Designing a nanobody against bacterial ThiS

This site on ThiS, a sulfur carrier in thiamine biosynthesis, poses a mixed chemical problem. Acidic and hydrophobic side chains sit close together on its strands, beside a glycine-rich tail, and a binder has to cover the greasy parts without stranding the charges. Every structure and outcome here was computed, and none was measured.

Target sequence: MAGSSAGGLPAGPGFATFSAMAATIAIEVNGERREVPAPATVADLLARIGLDPRKVAVERNLEIVPRSTYATTALAAGDRLEIVHFIGGG

Starting nanobody: QVQLVESGGGSVQAGGSLRLSCAASGYTSSIKWYGWFRQAPGKEREGVAALLVRSGRAYYADSVKGRFTVSLDNAKNTVYLQMNSLKPEDTALYYCAATNRPIIRIFDPSSYDYWGQGTQVTVSA

Modelled complex:
Amino acid sequence: MAGSSAGGLPAGPGFATFSAMAATIAIEVNGERREVPAPATVADLLARIGLDPRKVAVERNLEIVPRSTYATTALAAGDRLEIVHFIGGG
Amino acid sequence: QVQLVESGGGSVQAGGSLRLSCAASGYTSSIKWYGWFRQAPGKEREGVAALLVRSGRAYYADSVKGRFTVSLDNAKNTVYLQMNSLKPEDTALYYCAATNRPIIRIFDPSSYDYWGQGTQVTVSA
């Protein structure tokens, strides 16, 4: 189970919701620390930022992430991403 | 604050080369990105090249990829734009830009806080 000490109220009887499901991982995007919910893919990150995946280039830990793999490339704590958007006005 | 001064513009025939320089001064150690932009008469300012200082990674607009190269001399705080195989369509006022913010939209002029005055490049047929 991911991190366990954050405060969250359990649901009523029969629903055991732990704050562990609110766990985040810390990553860097263009040199800036971000916390994202875990688990997450590159595609999830792009959607959270509000970026069209057809209009960006992504590198993860100095390696190109092919666009076709955004939905299956899992993020891990400590990942360093470089994300650039080439079209202004977005 | 940061000041940017471009130089190296001029007139050249198609197929020729020019190298633009952008000397940065002031609080340059905090700069995260440099960008080169250009604006032709009657057109919107467009991003041409950008360089992430931390990694040295360079990015280019499709219209210049393979012909232009951006580089940084950290010791001189000077960014260069080497422009080869110039075309009349490259005629524009070229601007150096910089920011100390972590940005994503690298060819959006609003991403950059500091701007030079521009240097003219004219490419004749």
């Amino acid at each position: 189970m991911a991190g366990s000490s954050a405060g969250g109220l359990p649901a009523g009887p029969g629903f055991a919701t732990f704050s562990a499901m609110a766990a985040t991982i810390a990553i860097e995007v263009n040199g800036e620390r971000r916390e994202v919910p875990a688990p997450a893919t590159v595609a999830d990150l792009l959607a959270r930022i509000g970026l069209d995946p057809r209009k960006v280039a992504v590198e993860r830990n100095l390696e190109i992430v092919p666009r076709s793999t955004y939905a299956t490339t899992a993020l891990a704590a400590g990942d360093r991403l470089e994300i650039v958007h080439f079209i202004g006005g977005g | 604050q940061v000041q940017l001064v471009e130089s190296g513009g001029g007139s050249v025939q198609a197929g020729g080369s020019l190298r633009l320089s952008c000397a940065a001064s002031g609080y340059t150690s905090s700069i995260k990105w440099y960008g080169w932009f250009r604006q032709a008469p009657g057109k919107e300012r467009e991003g041409v090249a950008a360089l992430l200082v931390r990694s040295g990674r360079a990015y280019y607009a499709d219209s210049v990829k393979g012909r232009f190269t951006v580089s940084l001399d950290n010791a001189k705080n000077t960014v260069y734009l080497q422009m080869n195989s110039l075309k009349p369509e490259d005629t524009a006022l070229y601007y150096c830009a910089a920011t100390n913010r972590p940005i994503i939209r690298i060819f959006d002029p609003s991403s950059y806080d500091y701007w030079g005055q521009g240097t003219q490049v004219t490419v004749s047929a």

Numbering is sequential along each chain, and edited residues always belong to the binder. At the start, CDR2 faced target Glu59 and Glu82, while CDR3 ran along target Val84 to Phe86, pairing backbones with His85.

1. The predicted effect of Leu52 to Asn with Ile104 to Leu was an improvement in binding over the start. Asn52 hydrogen-bonded to target Glu82, which leucine had only rested against, plausibly a better match for a carboxylate. Leu104 kept the backbone bond to target His85 but left Ile49, Leu51 and Ile83. The pose shifted, and binder Ser55 and Tyr59 gained hydrogen bonds to target Glu59, while binder Arg54 and Arg57 lost salt bridges to Glu28 and Glu59, respectively. Both edits were kept, though neither was isolated.

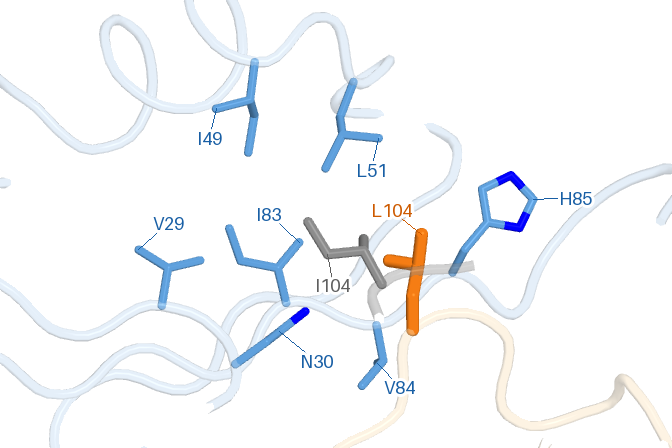
Ile104 to Leu near target Ile83, Val84 and His85, with the old side chain gray, the new one orange and target residues blue. Throughout, dashed lines are the polar contacts of just the one model drawn; the text counts only contacts that most of the models share.

2. In silico, Tyr59 to Ser lowered affinity sharply, leaving no reliable pose. This CDR2 tyrosine had covered target Ala57, Val84 and Phe86 while hydrogen-bonding to Glu59. Serine retains a hydroxyl but is probably too short for either job.

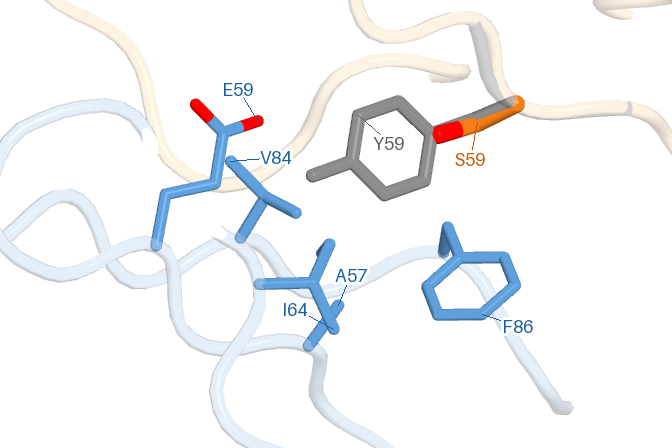
Tyr59 to Ser, overlaid on the earlier pose, near target Glu59, Val84 and Phe86.

3. Under Pro102 to Val and Leu104 to Thr, both in CDR3, the modelled interface became weaker. Val102 added target Gly31 to its Asn30 contact. Thr104 hydrogen-bonded to Asn30 and kept the backbone pairing, but stopped packing against His85. Lost nonpolar surface or lost proline rigidity could have been responsible.

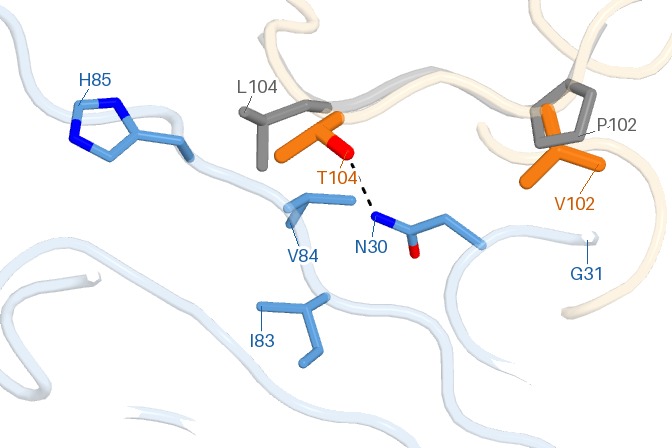
Pro102 to Val and Leu104 to Thr near target Asn30, Gly31 and His85.

4. Once Asn52 to Tyr and Ser55 to Thr were introduced, the nanobody was predicted to bind far more weakly, and its placement became uncertain. The original side chains had hydrogen-bonded to target Glu82 and Glu59, respectively. Both replacements can donate hydrogen bonds, so bulk or geometry was the likelier problem.

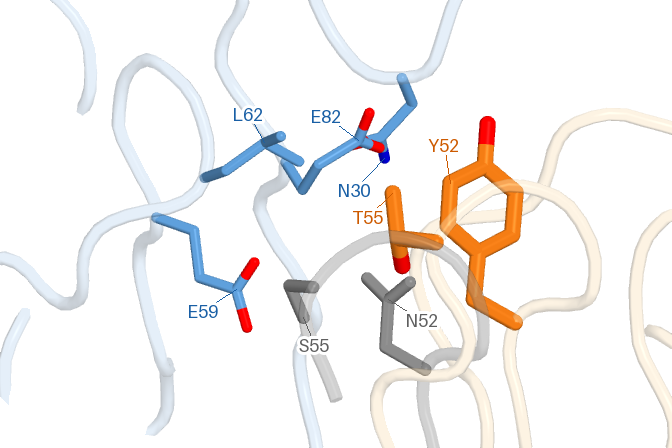
Asn52 to Tyr and Ser55 to Thr near target Glu59 and Glu82.

5. The computed effect of Tyr59 to Asp was a large reduction in binding, with no dependable pose. Aspartate removed the ring from the target's hydrophobic patch and would presumably repel target Glu59.

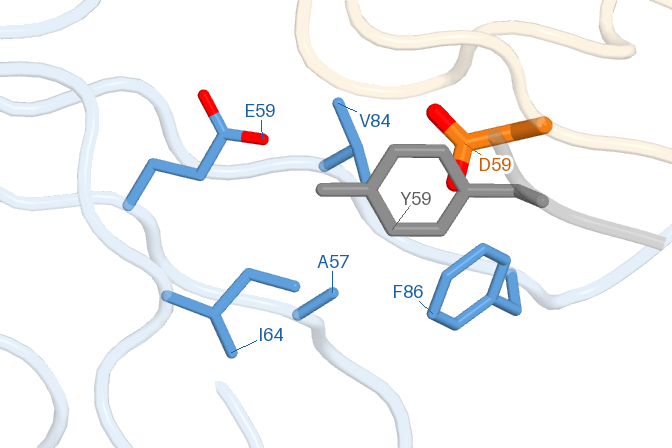
Tyr59 to Asp near target Ala57, Glu59, Val84 and Phe86.

6. Arg57 to Glu with Tyr59 to Ala cut predicted affinity heavily, and no convincing complex emerged. Binder Arg57 had lain against target Glu59 and Ile64. Reversing its charge beside an acid may have hurt, though losing the tyrosine could have been enough.

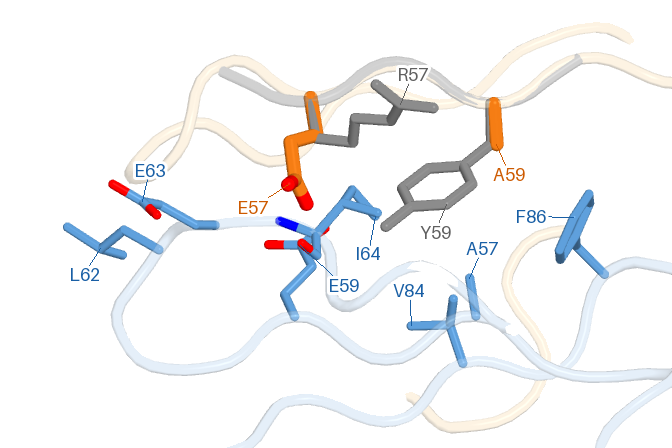
Arg57 to Glu and Tyr59 to Ala, overlaid on the earlier pose, near target Glu59 and Ile64.

7. With Arg54 to Met and Tyr59 to Phe, the modelled interface became much weaker and lacked a trustworthy pose. Binder Arg54 had touched target Leu62 and formed a salt bridge with Glu82, despite sitting near Arg80. The candidate removed both that charge and the hydroxyl serving target Glu59, probably leaving the acids short of partners.

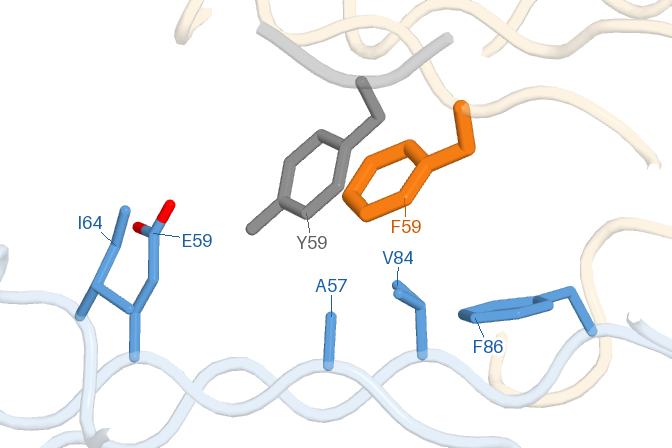
Tyr59 to Phe near target Glu59, Val84 and Phe86.

8. After Ser55 to Met and Leu104 to Ser, the nanobody was a far weaker binder in the prediction, with no settled position. Methionine could not replace the hydrogen bond to target Glu59, and serine offered little to pack against target Val84 and His85. Either loss may have mattered.

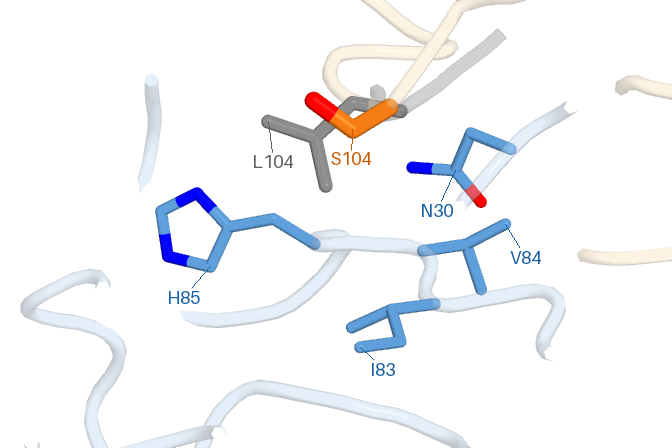
Leu104 to Ser near target Val84 and His85.

9. The predicted effect of Arg105 to Trp with Ile106 to Phe was a steep drop in binding, without a credible pose. Binder Arg105 had hydrogen-bonded to target His85, while Ile106 paired with that residue's backbone and packed against Val84 and Phe86. The aromatic rings may have crowded this close backbone pairing.

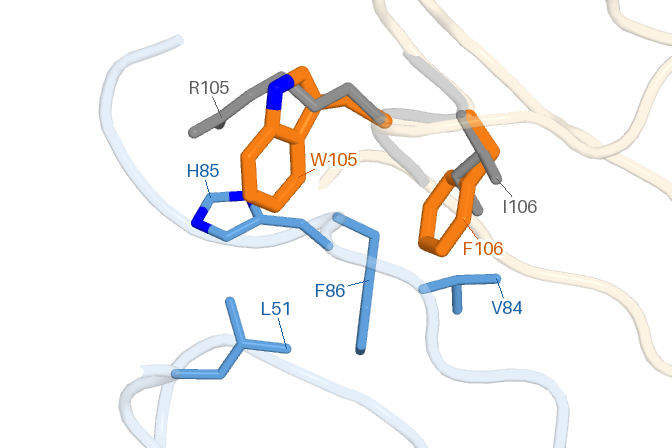
Arg105 to Trp and Ile106 to Phe, overlaid on the earlier pose, near target Val84, His85 and Phe86.

10. In silico, Ile106 to Met alone lowered affinity greatly and left the pose unresolved. Methionine is also hydrophobic, so the fit against target Val84 and Phe86 seemed to depend on isoleucine's particular size and shape.

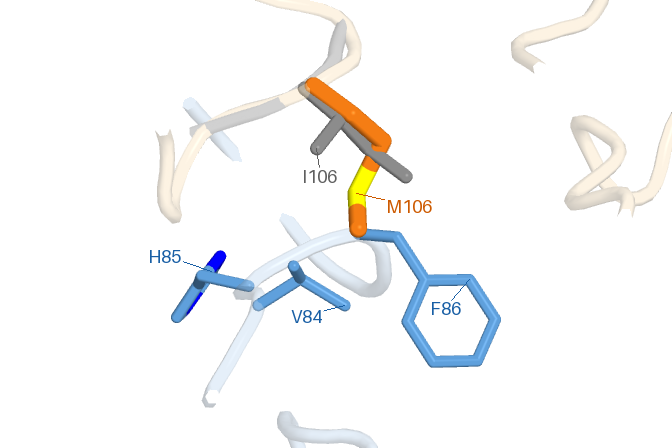
Ile106 to Met, overlaid on the earlier pose, near target Val84 and Phe86.

11. Under Tyr59 to Phe alone, the computed interface became weaker. The ring still covered target Ala57, Val84 and Phe86, but the hydrogen bond to Glu59 vanished, as did the one from binder Ser55. Since smaller replacements had lost the pose altogether, the ring apparently anchored the binder while the hydroxyl added polar support.

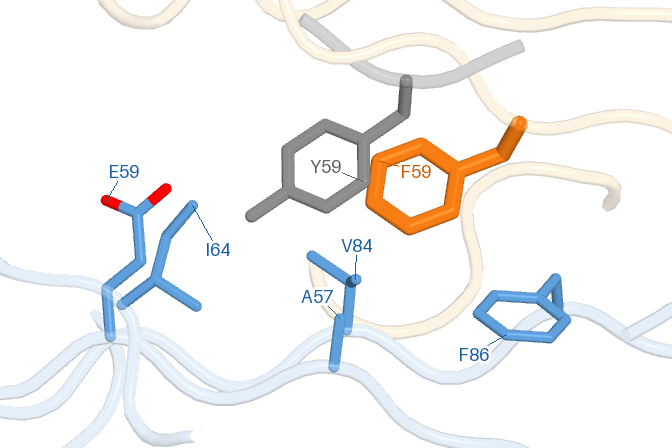
Tyr59 to Phe near target Ala57, Glu59, Val84 and Phe86.

12. With Leu104 to Gln and Phe107 to Trp introduced, the nanobody was predicted to bind about as tightly as the best design so far, which was retained. Gln104 lost its packing on target Val84 and His85 but kept the backbone bond, and Trp107 met target Phe86 as phenylalanine had. The contacts did not explain why the lost packing cost so little.

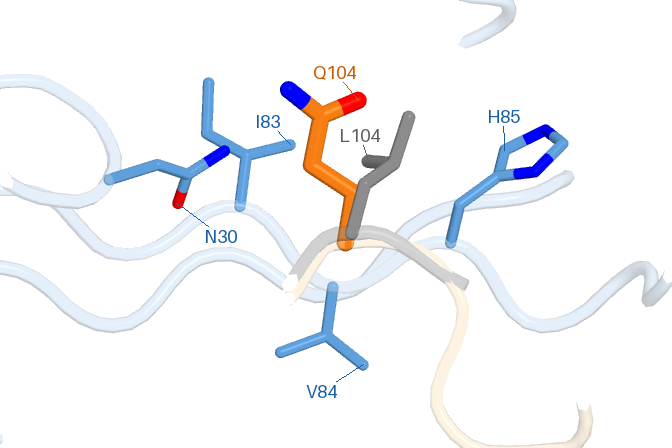
Leu104 to Gln near target Val84 and His85.

13. The modelled effect of Lys32 to His, in CDR1, was a large improvement in binding. Lysine had made no lasting target contact, whereas histidine packed against target Glu82 and hydrogen-bonded to it. A compact ring probably presented its donor more steadily than a long, flexible chain, even a positively charged one. This became the best design so far.

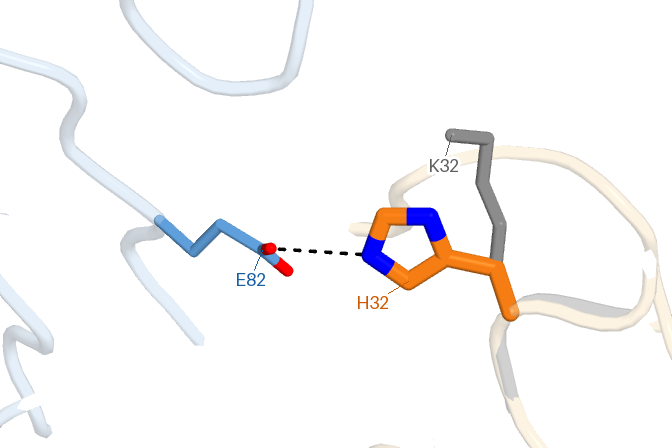
Lys32 to His beside target Glu82.

14. Phe107 to Trp, now on its own, lowered predicted affinity. Tryptophan stayed on target Phe86, hydrogen-bonded to its backbone and reached Gly89. However, binder Asn52 lost a hydrogen bond it had by then formed to target Glu59, and binder Tyr59 came off Phe86. The bigger ring seemed to gain locally at the expense of CDR2.

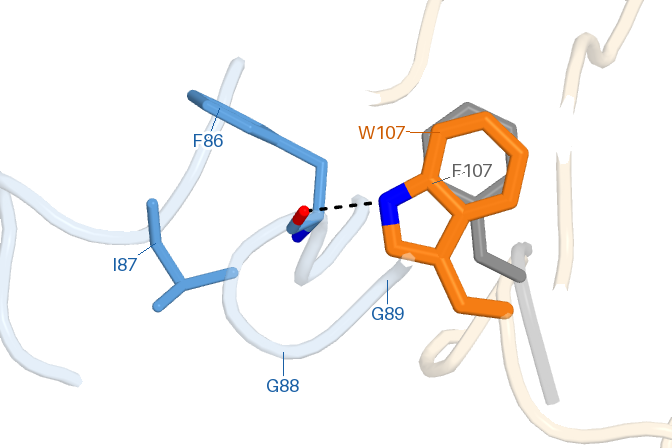
Phe107 to Trp near target Phe86 and Gly89.

15. Under Ser55 to Gly and Phe107 to Tyr, the predicted interface became weaker. Serine had hydrogen-bonded to target Glu59 and touched Leu62, but glycine only grazed Glu59, and binder Asn52 also lost its bond to that acid. Tyr107 simply preserved the contact with target Phe86, making the glycine the likelier cause.

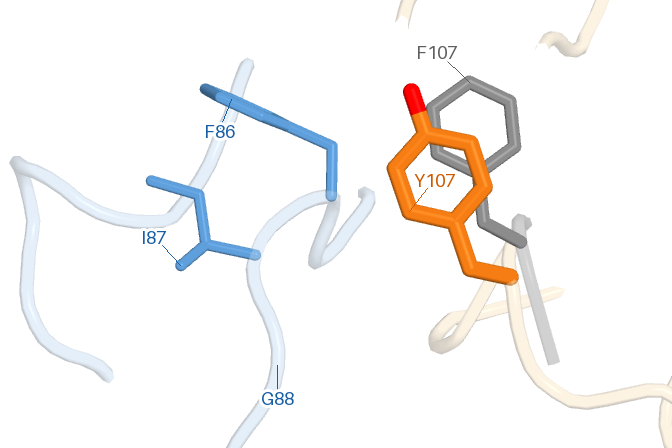
Phe107 to Tyr near target Phe86, Ile87 and Gly88.

16. Once Tyr59 to Asp and Ile106 to Val were introduced, the nanobody was expected to bind far more weakly, with no reliable pose. Valine shortened a side chain that had rested on target Val84, but the aspartate had already had this effect alone, so little could be learned about valine.

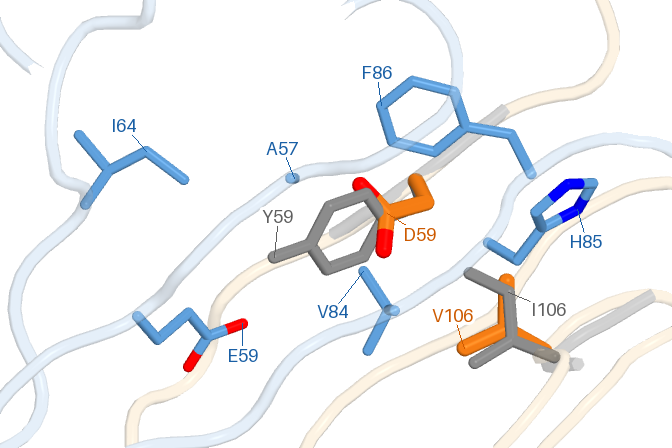
Tyr59 to Asp and Ile106 to Val, overlaid on the earlier pose, near target Glu59, Val84 and Phe86.

17. The computed effect of Thr99 to Val with Phe107 to Asp, both in CDR3, was an improvement in binding. Asp107 packed against target Phe86 and Ile87 and hydrogen-bonded to the backbone of Ile87 and Gly88, whose amides plausibly suit a carboxylate. Binder Leu104 also gained contact with target Leu51. Position 99 had no steady target contact before or after, though an indirect contribution remained possible. Both edits were carried forward.

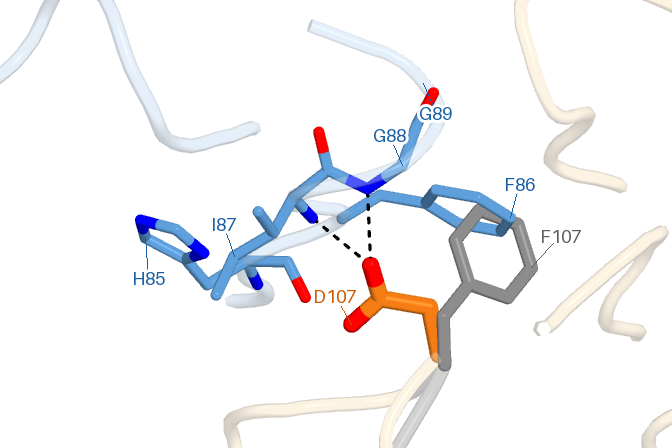
Phe107 to Asp near target Phe86, Ile87 and Gly88.

18. In silico, Pro102 to His with Leu104 to Tyr left affinity about unchanged, and the pair was not kept. His102 added target Gly31 and Glu82 to its contacts, and Tyr104 added target Val56. Meanwhile, binder His32 stopped packing on Glu82 and binder Arg54 left target Leu62, so gains and losses may have cancelled.

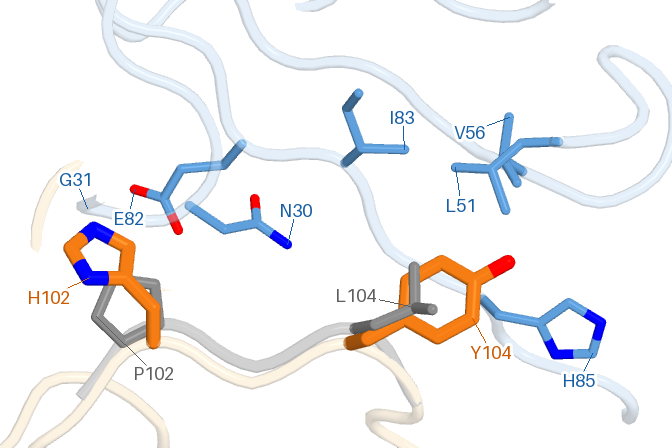
Pro102 to His and Leu104 to Tyr near target Gly31, Val56 and Glu82.

Candidate 17 was the best overall, with a confidently modelled interface and far better predicted binding than the start. It carried Lys32 to His, Leu52 to Asn, Thr99 to Val, Ile104 to Leu and Phe107 to Asp.

Final sequence: QVQLVESGGGSVQAGGSLRLSCAASGYTSSIHWYGWFRQAPGKEREGVAALNVRSGRAYYADSVKGRFTVSLDNAKNTVYLQMNSLKPEDTALYYCAAVNRPILRIDDPSSYDYWGQGTQVTVSA

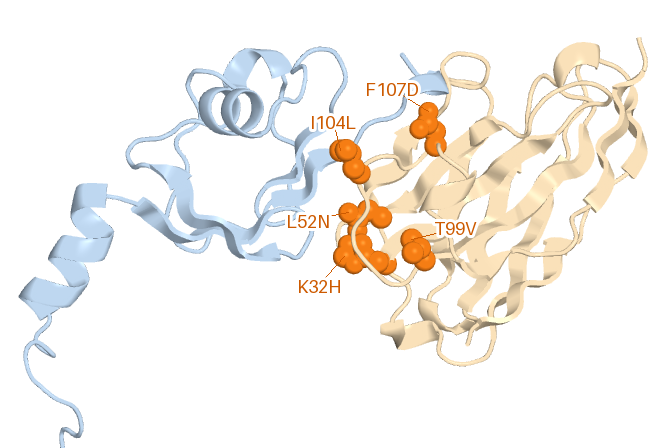
The whole final complex, with the target pale blue, the binder pale orange and side chains that differ from the start as orange spheres.

For this target, the predictions favored well-placed hydrogen-bond donors around the acids: binder His32 and Asn52 at Glu82, backed by the Arg54 salt bridge, and Asn52, Ser55 and Tyr59 at Glu59. Over target Val84 and Phe86, they favored tyrosine at binder position 59 and isoleucine at 106, with the backbones of 104 and 106 paired to target His85. Position 104 was more forgiving, as glutamine and tyrosine each appeared in a neutral pair. At the target's tail, the preferred design had aspartate at binder position 107 to meet the backbone.

The predictions disfavored shrinking binder Tyr59 or removing its hydroxyl, methionine at 106, and tryptophan alone at 107. Paired edits also cautioned against replacing Ser55, adding bulk at 52 or 105, and removing the CDR2 arginines. Extra contacts were not enough when they came at the cost of those around the target's glutamates.